# Side-chain edits to a minibinder against RsfS

## Starting design

The target is the ribosomal silencing factor RsfS from Methylohalomonas lacus, and the binder is a helical, 70-residue miniprotein. All structures and outcomes here come from computed models of the complex, and none is measured.

Target sequence: MTHNEMLTSTIVTALDDMKAIDVQVLDVSEITSFTDTMIIASGRSDVQVKALANGVVAAVKEQGIQPIGVEGVPSEWILVDLGDAVAHIMHPTARAYYQLEKLWSGDLSMPEDSIQESARH

Starting binder sequence: SVEEKREEFRQAVIKAMNEAKSTKEVMEVLMKGLREAAAKGFADLMKAFYEEAFEVVEKMKEEAKRRRAQ

In silico complex, binder last:
């Protein structure tokens, strides 16, 4: 198992154990040089969003990985920067509005070019 | 002041996105900006950076489509 696979597995397992919603893993290594994997997940409430972020941090620290940064937009959206991976943990309302998956899906030319782009006009 | 440094940082990232020549360059500026915002404690800027990135990418897609139609 590669370092990136182990890191991703650690993050996803922590999120799944804590009942995160709609966990999505995106390979962004060809989109940016700053990180390799973007994980996007949701919590049902502001409290759960914070708990999920803390759970991810605790899990990666247990594997000897120190987060580069953990910062949030008040209670609805927390970015967890782990270097080779970045996690966005979001309330479903913020997630639906910002649609980060459309930017980070690895297809900025949009493989389903009409369906996913119509929401941004 | 902290507020002045925050605003200078915000403006620099937004400017860099608008000067980008490709969608890949926009995404590089975005990710660098998100990492620096988190490190500096300016995570509220994530909203502004994502909104601008979407706008710039959409403009680039519209411009490319217009050029193909000519």

The binder rests its second and third helices on the target. Helix 2 runs along the target's I31–F34 loop and reaches D81 and V86. Helix 3 crosses the strands bearing E71, W77 and L79, then follows the helical stretch from Y98 to W104. Each mutant is made from, and compared with, the current lead, meaning the best design so far.

## A38S

Checked in silico, A38S looks like a binder upgrade. Position 38, in helix 2, lies against the target's E71 as either alanine or serine. A small hydroxyl plausibly suits this acidic neighbour, but no new hydrogen bond appears, so the cause of the gain is uncertain. Elsewhere, the target's L108 trades contact with binder M27 for binder V57. A38S is carried forward.

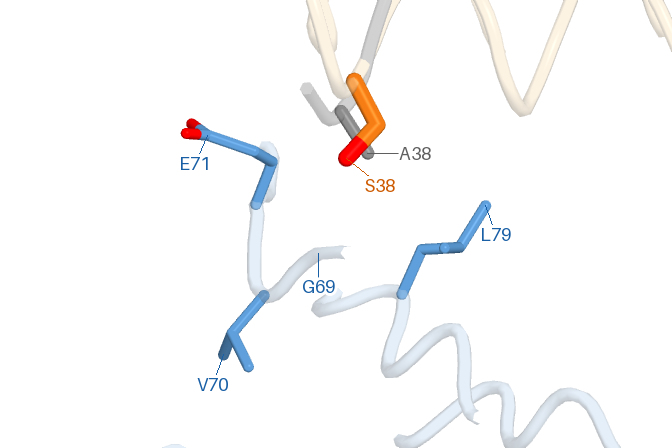
A38S near target E71 and L79, with the old side chain gray, the new one orange and target residues blue. Throughout, dashed lines are the polar contacts of just the one model drawn; the discussion ignores those that don't recur across predictions.

## M27T and A64V

Evaluated together, M27T and A64V greatly hurt predicted binding. The mutant has no reliable placement on the target. M27, in helix 2, normally reaches the target's I31, L103 and W104, whereas A64, in helix 3, has no consistent contact. Short, polar threonine at a hydrophobic patch is the likelier cause, though the pair does not isolate it. Neither edit is kept.

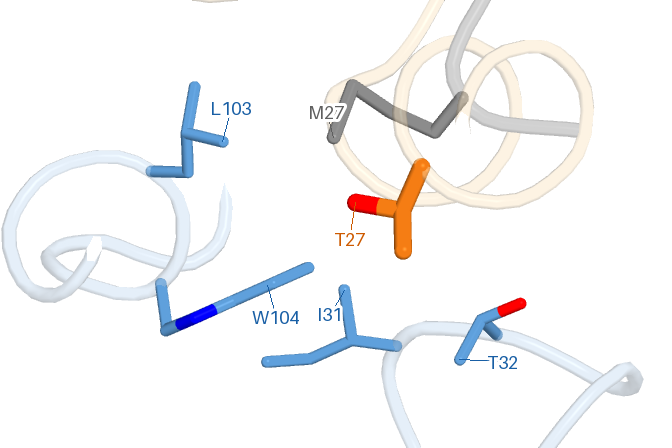
M27T with target I31, T32, L103 and W104.

## M31I

The model says M31I greatly weakens the interface. Methionine extends from helix 2 to the target's T32, F34, V86 and W104, and isoleucine retains only F34. Although both are hydrophobic, the shorter, branched side chain probably cannot follow the same path. The lead keeps M31.

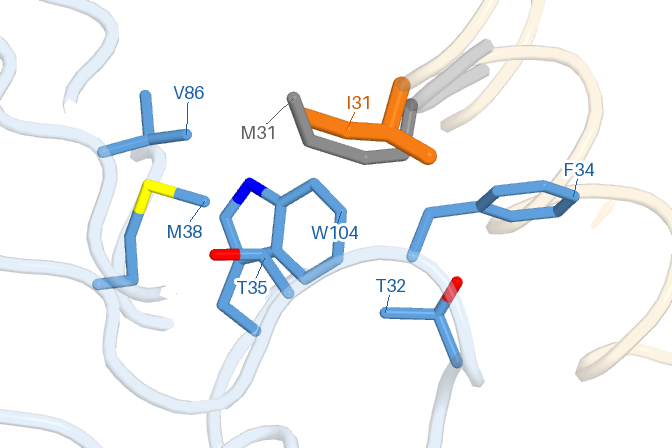
M31I among target T32, F34, V86 and W104.

## Y50F

The Y50F mutant is assessed next, and its predicted binding is far weaker than the current lead's. Y50, in helix 3, nestles among the target's W77, H88, L100, L103 and W104, hydrogen bonding to H88 and W104. Phenylalanine lacks only the hydroxyl, yet the model cannot place the mutant with confidence. This suggests that the hydroxyl anchors the ring. The edit is dropped.

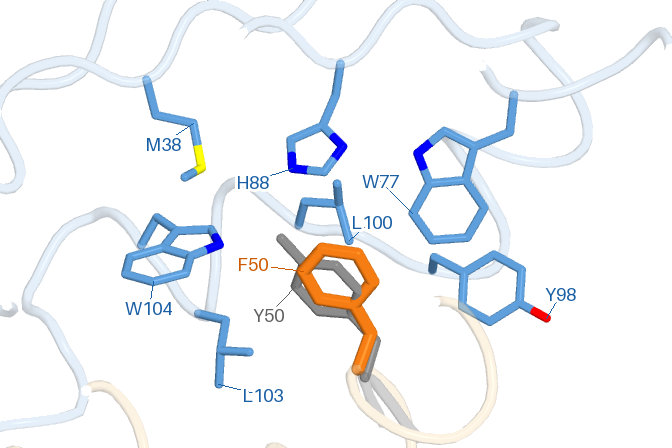
Y50F laid onto the earlier design's pose, with target W77, H88, L100, L103 and W104.

## Y50H

After Y50H, the binder likely binds far more loosely. Histidine touches the target's W77 and L100 but makes neither of tyrosine's hydrogen bonds, presumably because its polar atoms do not reach as far. Binder L30 and M31 also lose contacts, and a new hydrogen bond from binder E51 to target Y97 does not compensate. Y50 stays.

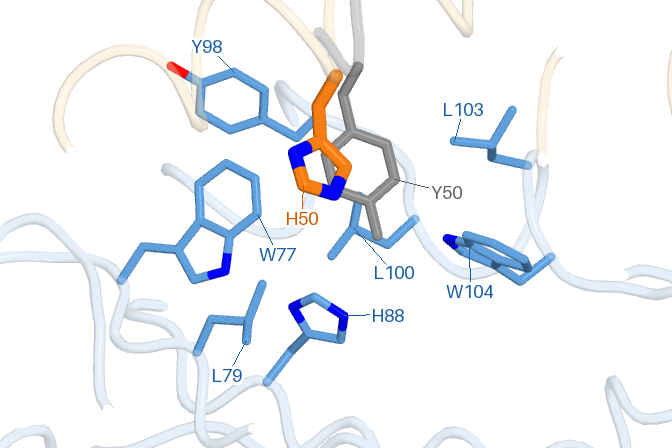
Y50H with target W77, H88, L100 and W104.

## L30A and A53V

The mutant carrying L30A and A53V is predicted to bind less tightly than the current lead. In helix 2, alanine gives up leucine's contact with the target's W104. In helix 3, valine settles against the target's L103, which alanine only grazes. The binder shifts, loosening the hold of its M27 and E28 on the target's I31–S33 segment. Redistributing hydrophobic bulk may disturb how the helices sit, but either edit could be responsible. Both are discarded.

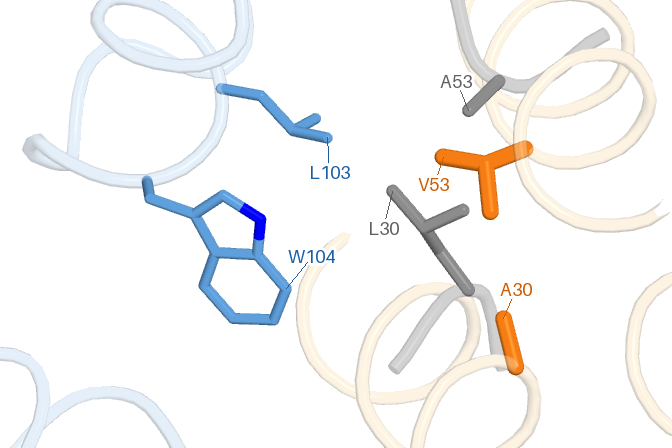
L30A and A53V beside target L103 and W104.

## M46Y and K47I

In silico, M46Y with K47I looks like a binder downgrade. Both sit in helix 3. Tyrosine keeps methionine's contact with the target's L79 but exchanges W77 for E71. Isoleucine retains only V73, losing lysine's salt bridge to E76 and its contacts with W77 and Y98. Binder E51 also loses its hydrogen bond to Y98. Uncovering W77 and removing a charge pair are both plausible costs, and neither edit is retained.

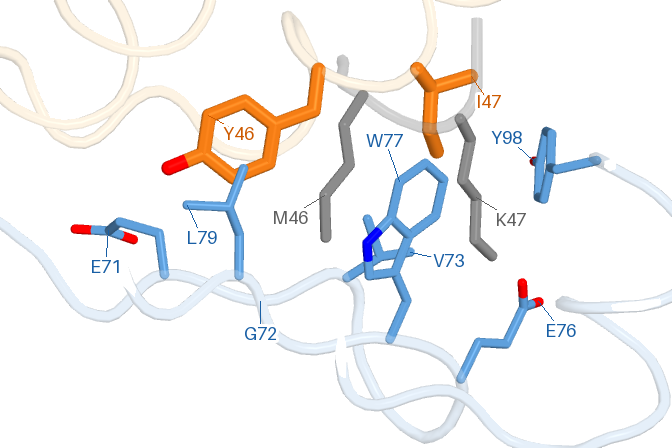
M46Y and K47I with target E71, V73, E76, W77, L79 and Y98.

## E28H

When evaluated, E28H hurts predicted binding. From helix 2, glutamate hydrogen bonds to the target's T32 and S33, including the S33 backbone. Histidine keeps the T32 bond and touches F34, but lets go of S33. Binder M31 and V57 also lose contact with target W104 and L108, respectively. A carboxylate seems better suited than this ring to the loop's hydrogen-bond donors. The lead is unchanged.

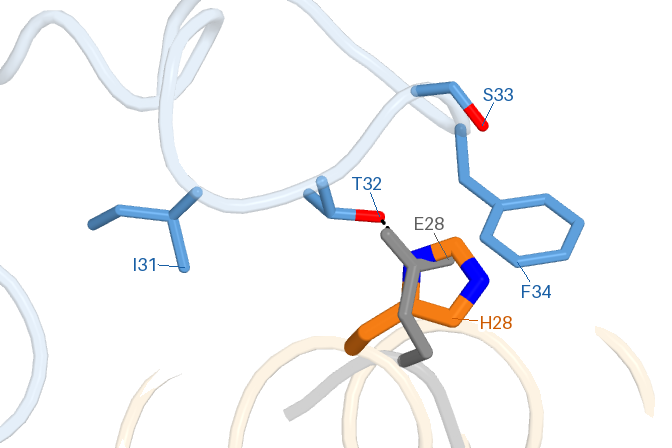
E28H at the target loop formed by I31, T32, S33 and F34.

## M31L and S38N

According to the model, M31L with S38N severely weakens the interface. No dependable pose emerges. Leucine puts a branched side chain where methionine threads among the target's T32, F34, V86 and W104, while asparagine adds bulk beside the target's E71. The result fits a preference for unbranched methionine, as with M31I, but S38N may also contribute. Both are set aside.

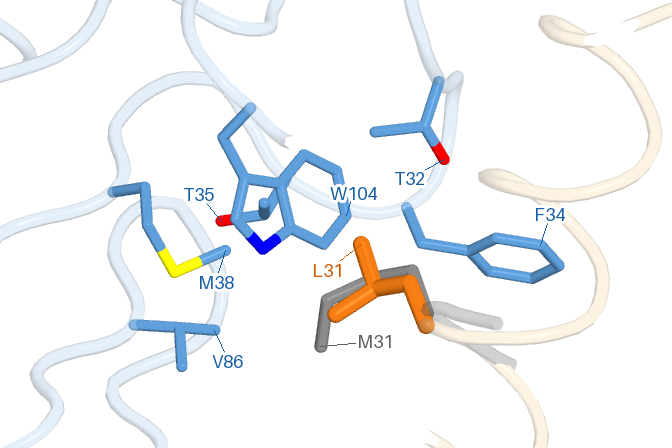
M31L with target T32, F34, V86 and W104.

## K47Y

For the K47Y mutant, computed binding is weaker than that of the current lead. Tyrosine still lies against the target's W77 and Y98, but loses V73 and the salt bridge to E76. Binder L34 gains target L79, while binder A43 leaves target G72. Both replacements tried here remove the positive charge, suggesting that lysine offers something packing alone does not. K47 remains.

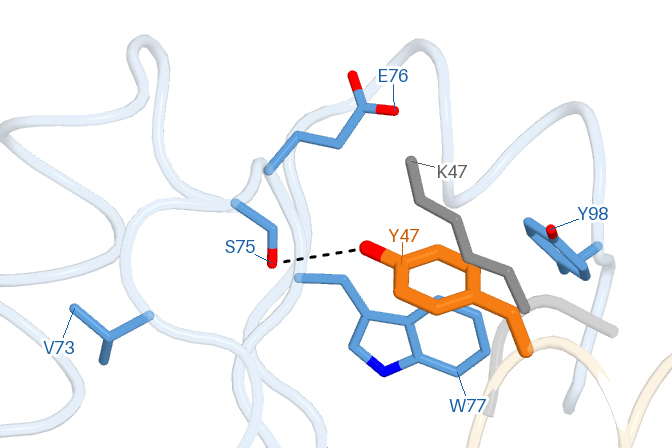
K47Y with target V73, E76, W77 and Y98.

## R35W

After R35W, the binder likely binds much more loosely. Arginine, in helix 2, forms a salt bridge with the target's D81 and hydrogen bonds to the backbone at F34 and G83. Bulky, uncharged tryptophan cannot reproduce that network, which may be why the mutant finds no convincing pose. It is not adopted.

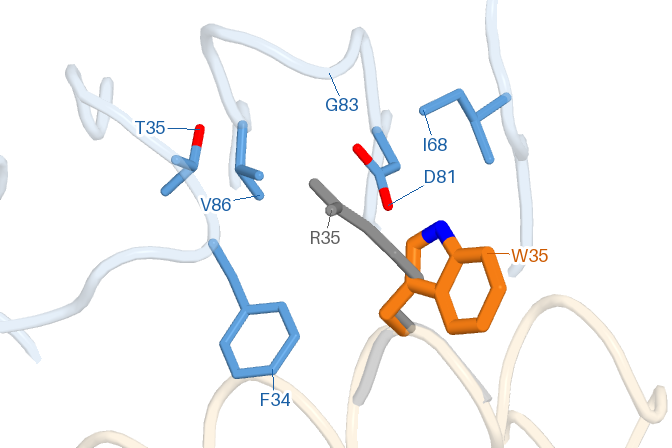
R35W laid onto the earlier design's pose, with target F34, D81 and G83.

## R67L

The R67L mutant is expected to bind about as tightly as the current lead. Position 67 lies near the end of helix 3, and neither residue makes lasting contact with the target, which probably explains the tolerance. The lead keeps arginine.

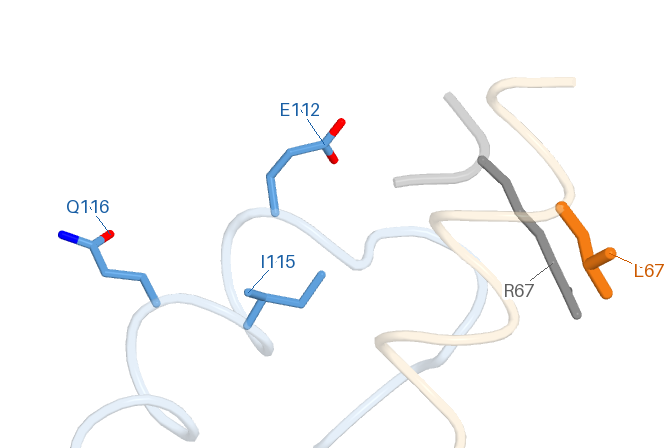
R67L with target E112, I115 and Q116.

## R35F

Checked in silico, R35F looks like a major downgrade. Again the binder cannot be placed reliably. Phenylalanine has neither a charge for the target's D81 nor donors for the F34 and G83 backbone. With a smaller ring faring like tryptophan, the lost polar network is the simplest shared explanation. R35 stays.

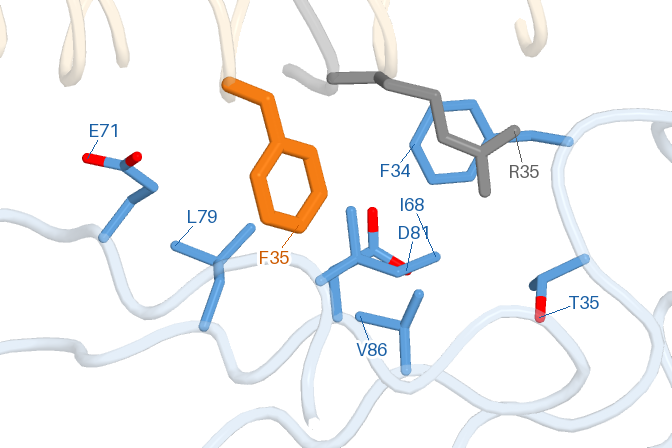
R35F with target F34, D81 and V86.

## E28D

On evaluation, E28D helps predicted binding. Aspartate keeps the hydrogen bonds to the target's T32 and S33 backbone, and still touches F34. It gives up glutamate's other bond to S33, but binder K24 now bonds to that residue. Binder L34 and M46 also gain target L79 and V73, respectively, while binder A43 leaves G72. Unlike histidine, aspartate preserves the carboxylate, and its shorter reach may seat helix 2 more comfortably. E28D joins A38S in the lead.

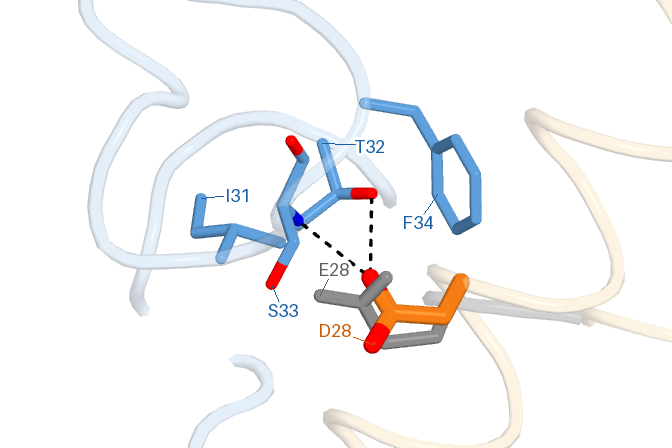
E28D with target T32, S33 and F34.

## Y50F and K61A

The model says Y50F with K61A greatly weakens the interface. This time phenylalanine does sit among the target's W77, L79, H88, L100 and W104, but without tyrosine's hydrogen bonds. Further along helix 3, alanine loses lysine's contact with the target's L108 and only brushes S109. New contacts elsewhere, including a hydrogen bond from binder S38 to target E71, do not make up the loss. The earlier single edit suggests that the missing hydroxyl is explanation enough, leaving the effect of K61A unknown. Neither is kept.

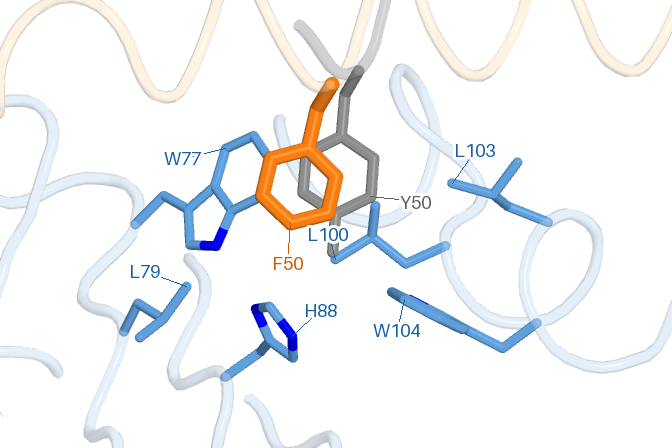
Y50F with target W77, L79, H88, L100 and W104.

## F54W and V57I

With F54W and V57I, both in helix 3, modelled binding is stronger than that of the current lead. In that lead, F54 rests only on the target's K102. Tryptophan spreads across Q99, K102 and L103 and hydrogen bonds to the backbone of Y98. Isoleucine only skims the target's L103 and L108, whereas valine rests on L108. The larger ring and its NH donor are the more apparent source of the gain, but the edits are not tested separately. Both are carried forward.

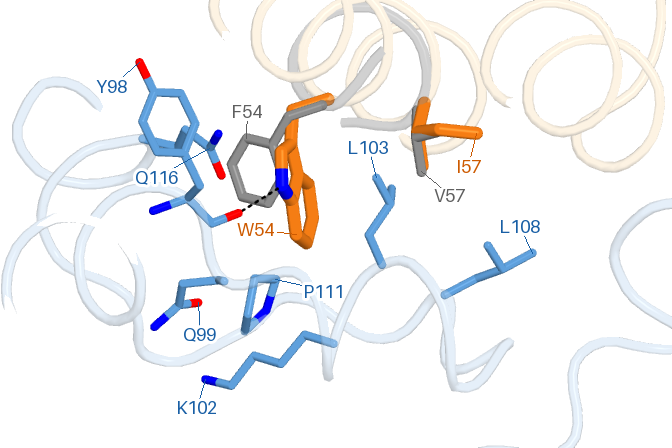
F54W and V57I with target Y98, Q99, K102, L103 and L108.

## Overall best design

The best design combines E28D, A38S, F54W and V57I. Its predicted binding is far better than the starting design's, and its interface is modelled with confidence.

Final binder sequence: SVEEKREEFRQAVIKAMNEAKSTKEVMDVLMKGLREASAKGFADLMKAFYEEAWEVIEKMKEEAKRRRAQ

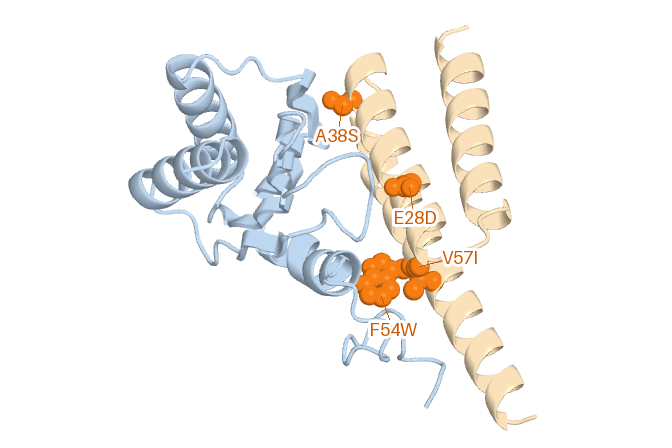
The whole final complex, with the target pale blue, the binder pale orange and side chains that differ from the start as orange spheres.

## What the target wants from a binder

The predictions favor hydrophobic cover around the target's W77, L103 and W104, held by well-placed polar groups. The clearest preferences are binder Y50, whose hydroxyl reaches target H88 and W104; R35, which pairs with target D81 and nearby backbone; and flexible, unbranched M31, which spans target F34, V86 and W104.

Around this core, the models favor a short carboxylate at binder position 28 for the target's T32–S33 loop, serine at 38 beside target E71, and lysine at 47 for target E76. Paired edits give less certain support for W54 with I57, and for retaining the hydrophobic M27, L30 and M46.

The predictions argue against removing the hydroxyl at binder position 50, branching the side chain at 31, placing histidine at 28, or trading the positive charges at 35 and 47 for aromatic bulk.